Engineer: The target is a condensation domain-containing protein from Granulicella mallensis, possibly just one domain: MQQSAEKSIWIGMAAVKPRPGSETLSGSVSGAFVNVLTWASDSFEFREKAKELMDYLALDLIGVEDEEPLSERQKTGDMEPDITQIALEMKDNLRSIRYTTFHTWTETNA

The starting nanobody, numbered sequentially rather than by antibody convention: EVQLLESGGGLVQPGGSLRLSCAASGRTSRIIGMGWFRQAPGKGREFVATIAWGSDSTYYGDSVKGRFTISRDNSKNTAYLQMNSLRAEDTAVYYCAAAGLNGYFSLDEEGFDYWGQGTQVTVSS

Here is the predicted structure of the unmutated complex.
Amino acid sequence: MQQSAEKSIWIGMAAVKPRPGSETLSGSVSGAFVNVLTWASDSFEFREKAKELMDYLALDLIGVEDEEPLSERQKTGDMEPDITQIALEMKDNLRSIRYTTFHTWTETNA
Amino acid sequence: EVQLLESGGGLVQPGGSLRLSCAASGRTSRIIGMGWFRQAPGKGREFVATIAWGSDSTYYGDSVKGRFTISRDNSKNTAYLQMNSLRAEDTAVYYCAAAGLNGYFSLDEEGFDYWGQGTQVTVSS
């Protein structure tokens, strides 16, 4: 019997863009990257939760990259201090979805 | 700062209906979701319903699903909770709550940054 897919904290990078009329990001922003953290059993569940988050934020999810269990991310290098703090806070809430600071861009140079 | 003004509470018989309103003022462009929690005497706050401000996606607590409907009017920065088929167990103080862009999405209290003062709903014959 395969062990049931047990949830762990996953991290991945979401690429997003504002929906028409959205004020979640400033009006000059054409896109952004943001780290998403959530409890998930696999990549599919992670992507579904990322989509749920972006729907809530009125952002279009363009793609998700490098999603993996946080424990795997910890093995390969340093993590930003805010990721570490977020993960500590998440241990008490299995149903939350967390996200970090948006790294934005515009298509216009004035 | 966001301020939330609640209205619509009161006394109603079992099976009756009430409509709660919550109007947001201040820095309302920072709101990404609004909803209600409730607290009966001696209990913790219970999630009731929320509506995502941009997508109109709605979320309901299991105890109210099918009986309560949350909606909004963007022109007035107002959310509404239509409560139908009320039962004695719906008696509680109902708190309007709003979420900002805070790094957190959750349907528990921690997902919401702004809170109203509460309005009493009493369901009694």
């Amino acid at each position: 019997m395969q062990q049931s897919a047990e949830k762990s904290i996953w991290i991945g990078m979401a690429a997003v863009k504002p929906r028409p009329g959205s004020e979640t990001l400033s009006g000059s922003v054409s896109g952004a990257f943001v780290n998403v953290l959530t409890w998930a059993s696999d990549s599919f569940e992670f992507r579904e939760k990322a989509k749920e988050l972006m729907d809530y934020l009125a952002l279009d999810l363009i793609g998700v990259e490098d999603e993996e269990p946080l424990s795997e991310r910890q093995k390969t290098g340093d993590m930003e201090p805010d990721i570490t703090q977020i993960a500590l806070e998440m241990k008490d809430n299995l149903r939350s979805i967390r996200y970090t600071t948006f790294h934005t861009w515009t298509e216009t140079n004035a | 700062e966001v301020q939330l003004l609640e209205s619509g509470g009161g006394l109603v018989q079992p099976g009756g209906s009430l409509r709660l309103s919550c109007a947001a003022s201040g820095r309302t462009s920072r709101i990404i979701g609004m909803g209600w929690f409730r607290q009966a005497p001696g209990k913790g706050r219970e999630f009731v319903a929320t509506i995502a401000w941009g997508s109109d996606s709605t979320y309901y607590g299991d105890s109210v699903k099918g009986r309560f409907t949350i909606s909004r009017d963007n022109s007035k920065n107002t959310a509404y909770l239509q409560m139908n088929s009320l039962r004695a167990e719906d008696t509680a103080v109902y708190y309007c709550a709003a979420a900002g862009l805070n790094g957190y999405f959750s349907l528990d209290e921690e997902g919401f940054d702004y809170w109203g003062q509460g309005t009493q709903v009493t369901v009694s014959s």

Analyst: All structures and binding changes here are predictions, not measurements.

Engineer: The first round swaps Gly54→Asn in the binder's CDR2, where glycine grazes target Ala58. Would it bind better or worse?

Analyst: Better, by prediction, so it becomes the parent sequence. Asn54 only brushes target Thr24 and Ala58, but binder Ile32 now meets target Leu57, Ser57 meets target Tyr56, and Tyr59 hydrogen-bonds to target Glu52. The benefit may come from neighbors settling in.

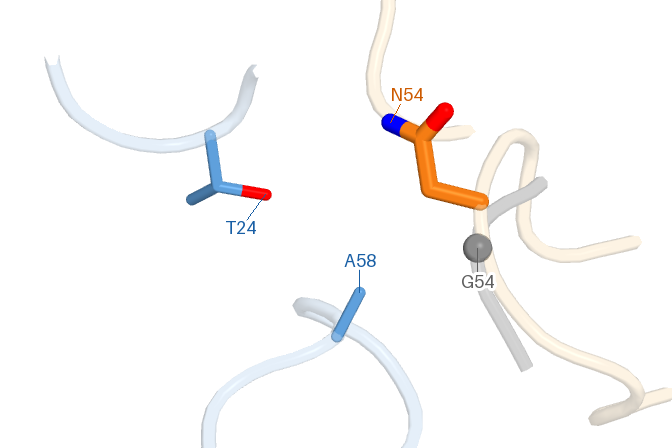
Gly54→Asn near Thr24 and Ala58, with old side chains gray, new ones orange and target residues blue. Here and below, any dashes link polar atoms that lie close in one sampled model; some don't hold up in repeat predictions, and the text doesn't count them.

Engineer: Gly33 in CDR1 skims target Tyr56, while Gly103 in CDR3 makes backbone hydrogen bonds to target Arg98 and Tyr99. Verdict on Gly33→Arg with Gly103→Ser?

Analyst: Predicted to be severely detrimental. No reliable binding pose emerges. Either side chain might crowd a close approach, but the pairing hides which.

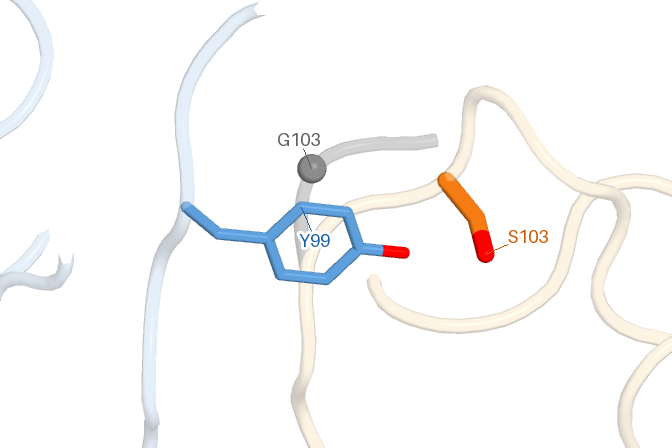
Gly103→Ser beside target Tyr99, superimposed on the parent's pose.

Engineer: Ser55 in CDR2 hydrogen-bonds to target Asp55's backbone and touches Ala58. Leu101 in CDR3 nestles among target Thr24, Leu57, Tyr99 and Phe102. Tell me if Ser55→Arg with Leu101→Arg compromises binding.

Analyst: Yes, predicted binding is heavily compromised, with no dependable placement. Burying a charge in Leu101's largely hydrophobic surroundings is a plausible cause, though neither swap is isolated.

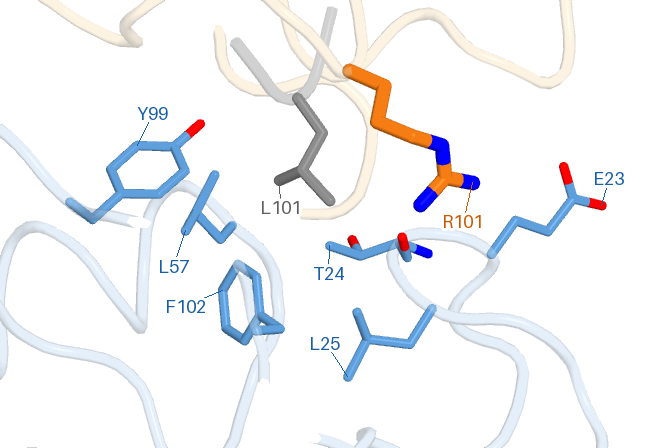
Leu101→Arg overlaid on the parent's pose, among target residues including Thr24, Leu57, Tyr99 and Phe102.

Engineer: Phe105 in CDR3 lies against target Glu52, Leu53, Tyr56 and Ile97, pairing backbones with Ile97. Would Phe105→Leu bind better or worse than the parent sequence?

Analyst: Far worse, as modelled, and its position becomes uncertain. Leucine is still hydrophobic, so this pocket probably needs the ring's size and flat shape.

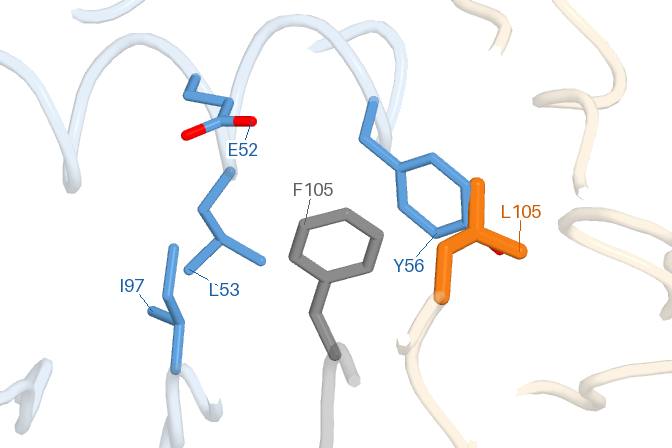
Phe105→Leu in the parent's pose, with target Glu52, Leu53, Tyr56 and Ile97.

Engineer: Verdict on Ser55→Phe with Ala99→Ser? Ser55 has that bond to target Asp55, and Ala99 in CDR3 grazes target Tyr56.

Analyst: Neutral in the prediction, so the parent sequence stays. Phe55 rests against target Arg19 and Asp55, and Ser99 hydrogen-bonds to Tyr56. However, Ser55's bond disappears, as do binder Ser57's contact with Tyr56 and Tyr59's bond to Glu52. Gains and losses may cancel.

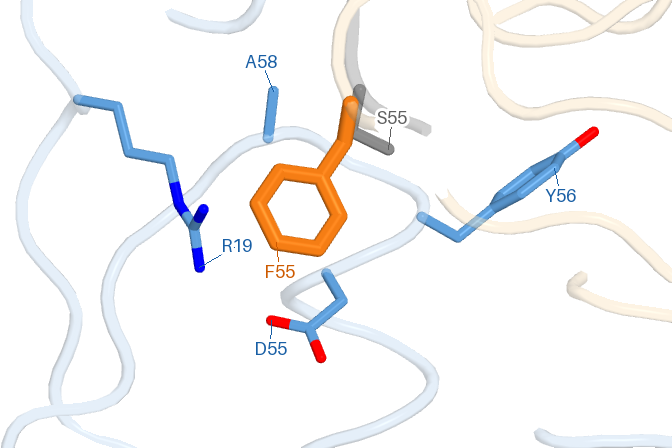
Ser55→Phe with target Arg19, Asp55, Tyr56 and Ala58.

Engineer: Ser57 in CDR2 leans on target Tyr56. Tell me if Ser57→Pro compromises binding.

Analyst: It doesn't; it strengthens predicted binding and joins the parent sequence. Pro57 sits against target Asp55 instead. Proline restricts the backbone, which may hold CDR2 in a shape that suits this helix.

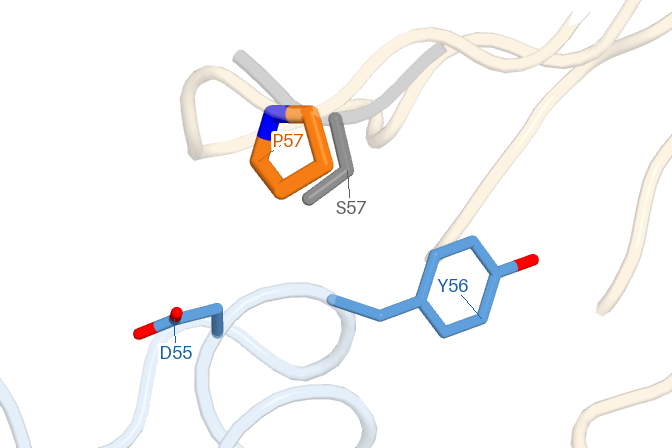
Ser57→Pro beside target Asp55 and Tyr56.

Engineer: Back to Gly103 and its backbone bonds to target Arg98 and Tyr99. Would Gly103→Lys bind better or worse?

Analyst: Much worse, computationally. Lys103 keeps those bonds, contacts target Tyr99 and Thr100, and hydrogen-bonds to Thr101. Yet binder Tyr59 loses its bond to target Glu52, and Leu101 leaves target Leu57. Accommodating a side chain here seems to disturb the wider fit.

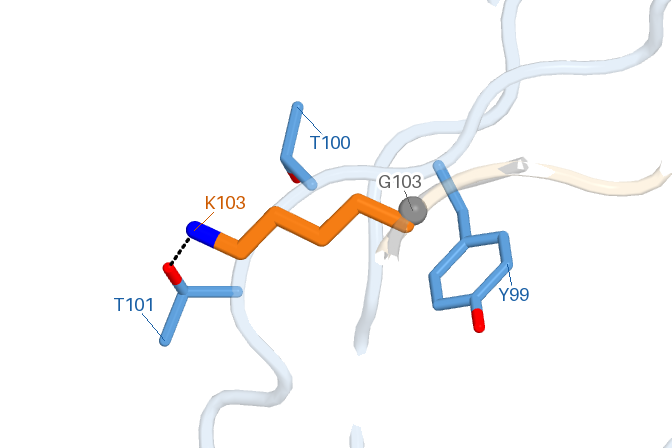
Gly103→Lys with target Tyr99, Thr100 and Thr101.

Engineer: Asp108 in CDR3 hydrogen-bonds to target Asn93. Verdict on Asp108→Tyr?

Analyst: Strongly detrimental, by prediction, leaving no trustworthy complex. A bulky ring may not fit beside this target loop.

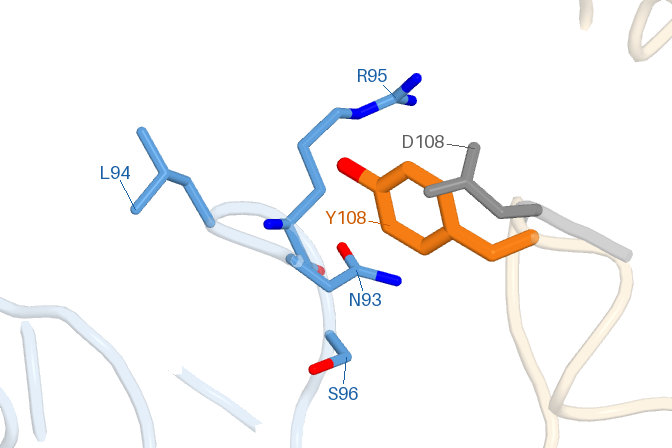
Asp108→Tyr overlaid on the parent's pose, near target Asn93, Leu94, Arg95 and Ser96.

Engineer: Tyr104 in CDR3 lies along target Arg98 and hydrogen-bonds to it. Tell me if Tyr104→Gly compromises binding.

Analyst: Yes, modelled binding suffers greatly, and no convincing pose remains. Glycine offers arginine no side-chain surface and probably loosens the loop between binder Gly103 and Phe105.

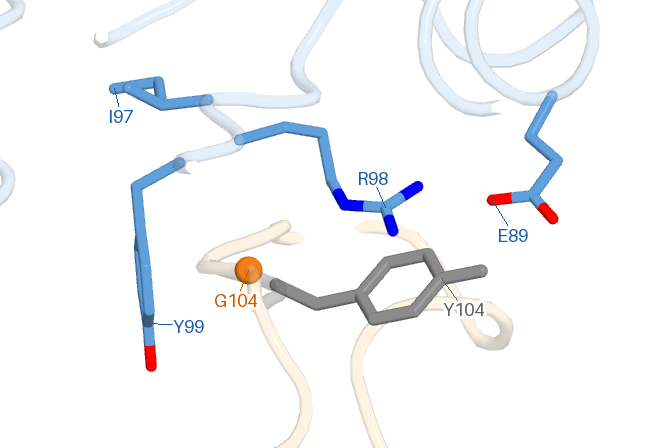
Tyr104→Gly with target Glu89, Ile97, Arg98 and Tyr99.

Engineer: Leu107 in CDR3 only brushes target Arg95. Would Leu107→Met bind better or worse?

Analyst: Far worse in the prediction, without a settled pose. So faint a contact doesn't explain that. Perhaps the branched leucine supports CDR3's own fold.

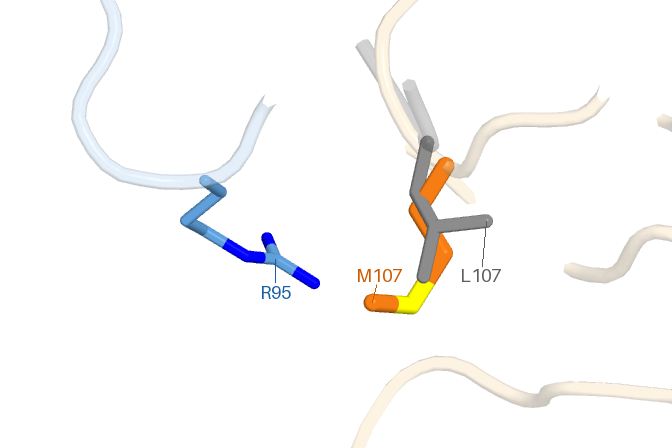
Leu107→Met near target Arg95, superimposed on the parent's pose.

Engineer: Verdict on Gly103→Ala, adding just a methyl where the backbone bonds to target Arg98 and Tyr99?

Analyst: Highly detrimental, as computed. Ala103 keeps only a backbone bond to Tyr99. Binder Ile32 and Leu101 lose target Leu57, and Leu101 also loses Tyr99. Alongside lysine, this suggests the position needs glycine's smallness or backbone freedom.

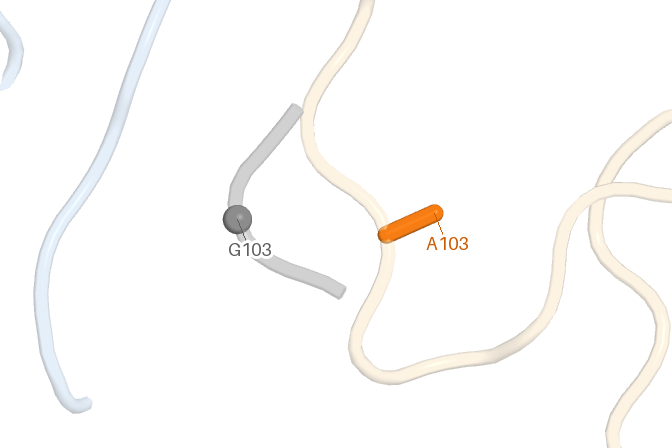
Gly103→Ala, with the parent binder laid onto the new pose and no target residue near enough to draw.

Engineer: Leu101 sits by target Leu57, Tyr99 and Phe102, and Phe105 by Leu53, Tyr56 and Ile97. Tell me if Leu101→Phe with Phe105→Arg compromises binding.

Analyst: Yes, predicted binding falls sharply, with no credible arrangement. Losing Phe105's ring could suffice, given the leucine result, so Phe101 can't be judged separately.

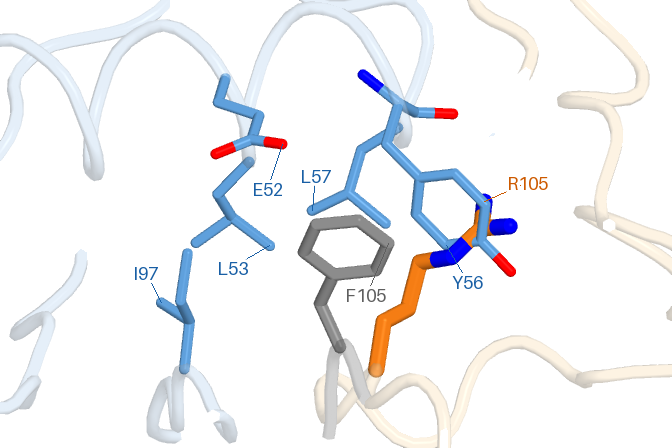
Phe105→Arg in the parent's pose, among target Glu52, Leu53, Tyr56, Leu57 and Ile97.

Engineer: Pro57 rests on target Asp55. Would Pro57→Met bind better or worse?

Analyst: Worse, by prediction, although Met57 reaches both target Asp55 and Tyr56, and binder Asn54 gains a hydrogen bond to target Thr24. With serine also behind proline, rigidity seems to matter more here than extra contact.

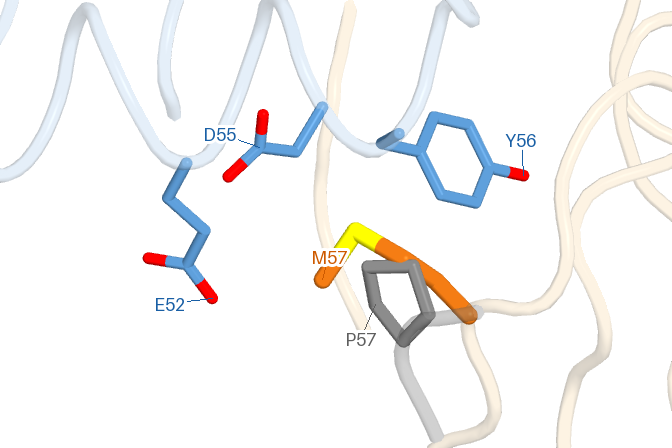
Pro57→Met with target Glu52, Asp55 and Tyr56.

Engineer: Ser29 in CDR1 grazes target Glu23. Verdict on Ser29→Ala?

Analyst: Computed as neutral, and not carried forward. Ala29 makes no lasting target contact, so the serine probably contributes little.

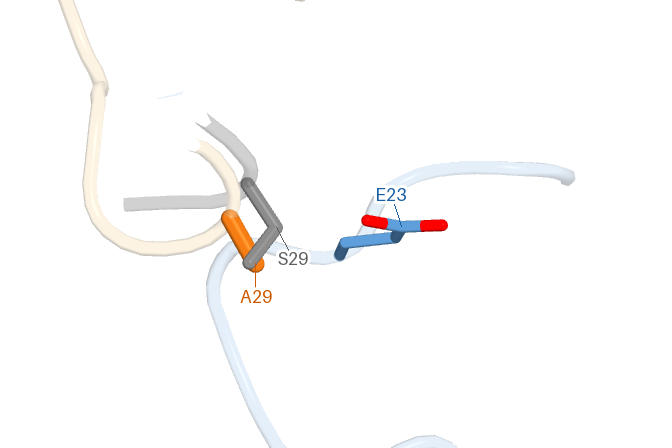
Ser29→Ala near target Glu23.

Engineer: In CDR3, Ser106 touches target Ser96, and Asp108 bonds to target Asn93. Tell me if Ser106→Glu with Asp108→Ser compromises binding.

Analyst: It doesn't; predicted binding improves, and both enter the parent sequence. Glu106 keeps the Ser96 contact and adds a hydrogen bond, while Ser108 merely skims Asn93. Moving the negative charge may suit this loop, which carries target Arg95 and Arg98, but neither swap earns sole credit. Since Asp108's bond is dispensable here, tyrosine's problem was more likely bulk.

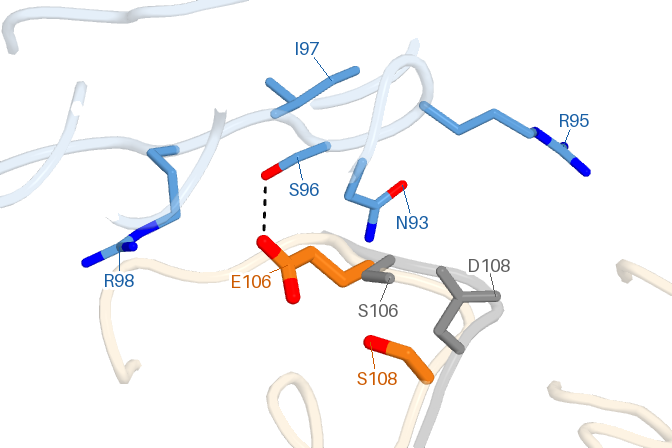
Ser106→Glu and Asp108→Ser along target Asn93, Arg95, Ser96, Ile97 and Arg98.

Engineer: Tyr59, by CDR2's end, touches and hydrogen-bonds to target Glu52. Would Tyr59→Trp bind better or worse?

Analyst: Neither; it's predicted to be about the same, so tyrosine stays. Trp59 preserves both interactions and also meets target Tyr56. Either aromatic hydrogen-bond donor appears to serve.

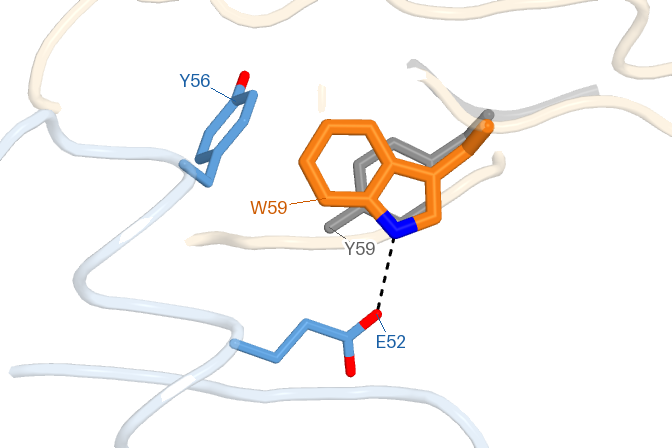
Tyr59→Trp with target Glu52 and Tyr56.

Engineer: Verdict on Tyr59→Asn, at that same contact with target Glu52?

Analyst: Very detrimental, as modelled. Asn59 has no steady hold on the target, and the binder shifts. Asparagine can donate hydrogen bonds, but probably lacks the rings' reach and surface.

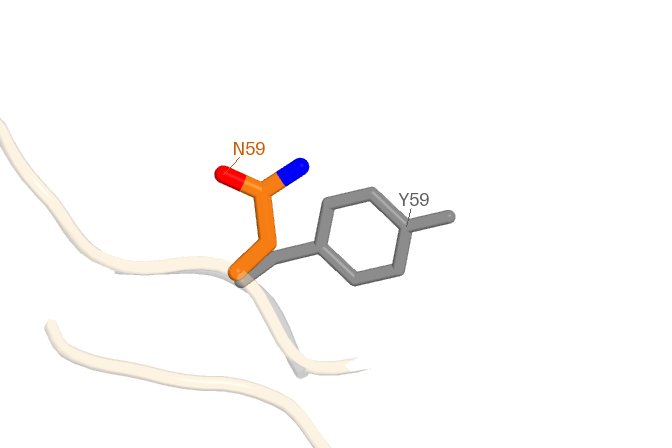
Tyr59→Asn, with the parent binder laid onto the new pose and no target residue within drawing range.

Engineer: Ala99 skims target Tyr56, and Tyr104 now simply lies against target Arg98. Tell me if Ala99→Leu with Tyr104→Glu compromises binding.

Analyst: Yes, predicted binding weakens. Leu99 presses against target Tyr56, and binder Thr50 and Ile51 gain hydrogen bonds to it, but Ile32 loses its contact there. Glu104 forms a salt bridge with Arg98 while approaching negatively charged target Glu89. Repulsion or rearrangement around Tyr56 could outweigh the gains; the pairing can't distinguish them.

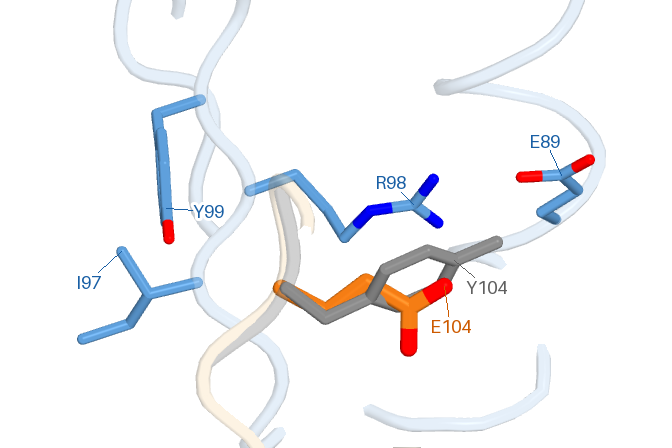
Tyr104→Glu with target Glu89, Ile97, Arg98 and Tyr99.

Engineer: Which design is best overall?

Analyst: The one carrying Gly54→Asn, Ser57→Pro, Ser106→Glu and Asp108→Ser. It has a confidently modelled interface and is predicted to bind far better than the start: EVQLLESGGGLVQPGGSLRLSCAASGRTSRIIGMGWFRQAPGKGREFVATIAWNSDPTYYGDSVKGRFTISRDNSKNTAYLQMNSLRAEDTAVYYCAAAGLNGYFELSEEGFDYWGQGTQVTVSS

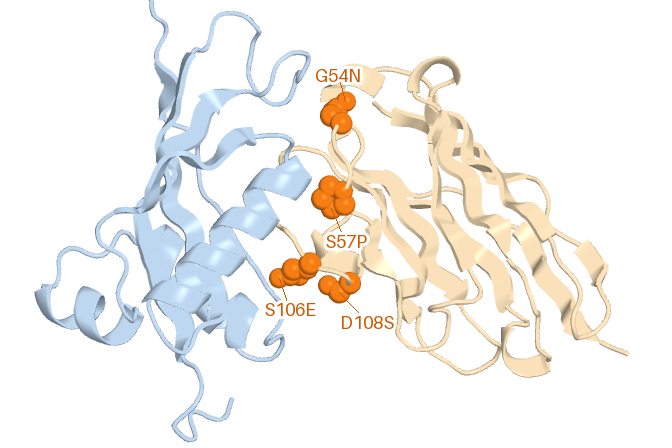
The final complex, target pale blue and binder pale orange, with side chains that differ from the start as orange spheres.

Engineer: What does this target want from a binder?

Analyst: The predictions favor a CDR3 whose backbone pairs with target Ile97 and Tyr99. On the binder, that goes with glycine at 103, tyrosine at 104 against target Arg98, and phenylalanine at 105 among target Leu53, Tyr56 and Ile97. Leu101 covers a hydrophobic patch, though it's never swapped alone, and Leu107 matters despite scant contact.

Along the target's helix, they favor proline at binder position 57 and an aromatic donor at 59 for target Glu52, with Ile32 and Ala52 against target Tyr56. Asn54 seems to help indirectly, and Glu106 with Ser108 suits the neighboring target loop.

They argue against a side chain at 103, losing the rings at 59, 104 or 105, and bulk at 108. Extra contacts alone are a poor guide, since several variants gain them and still lose predicted affinity.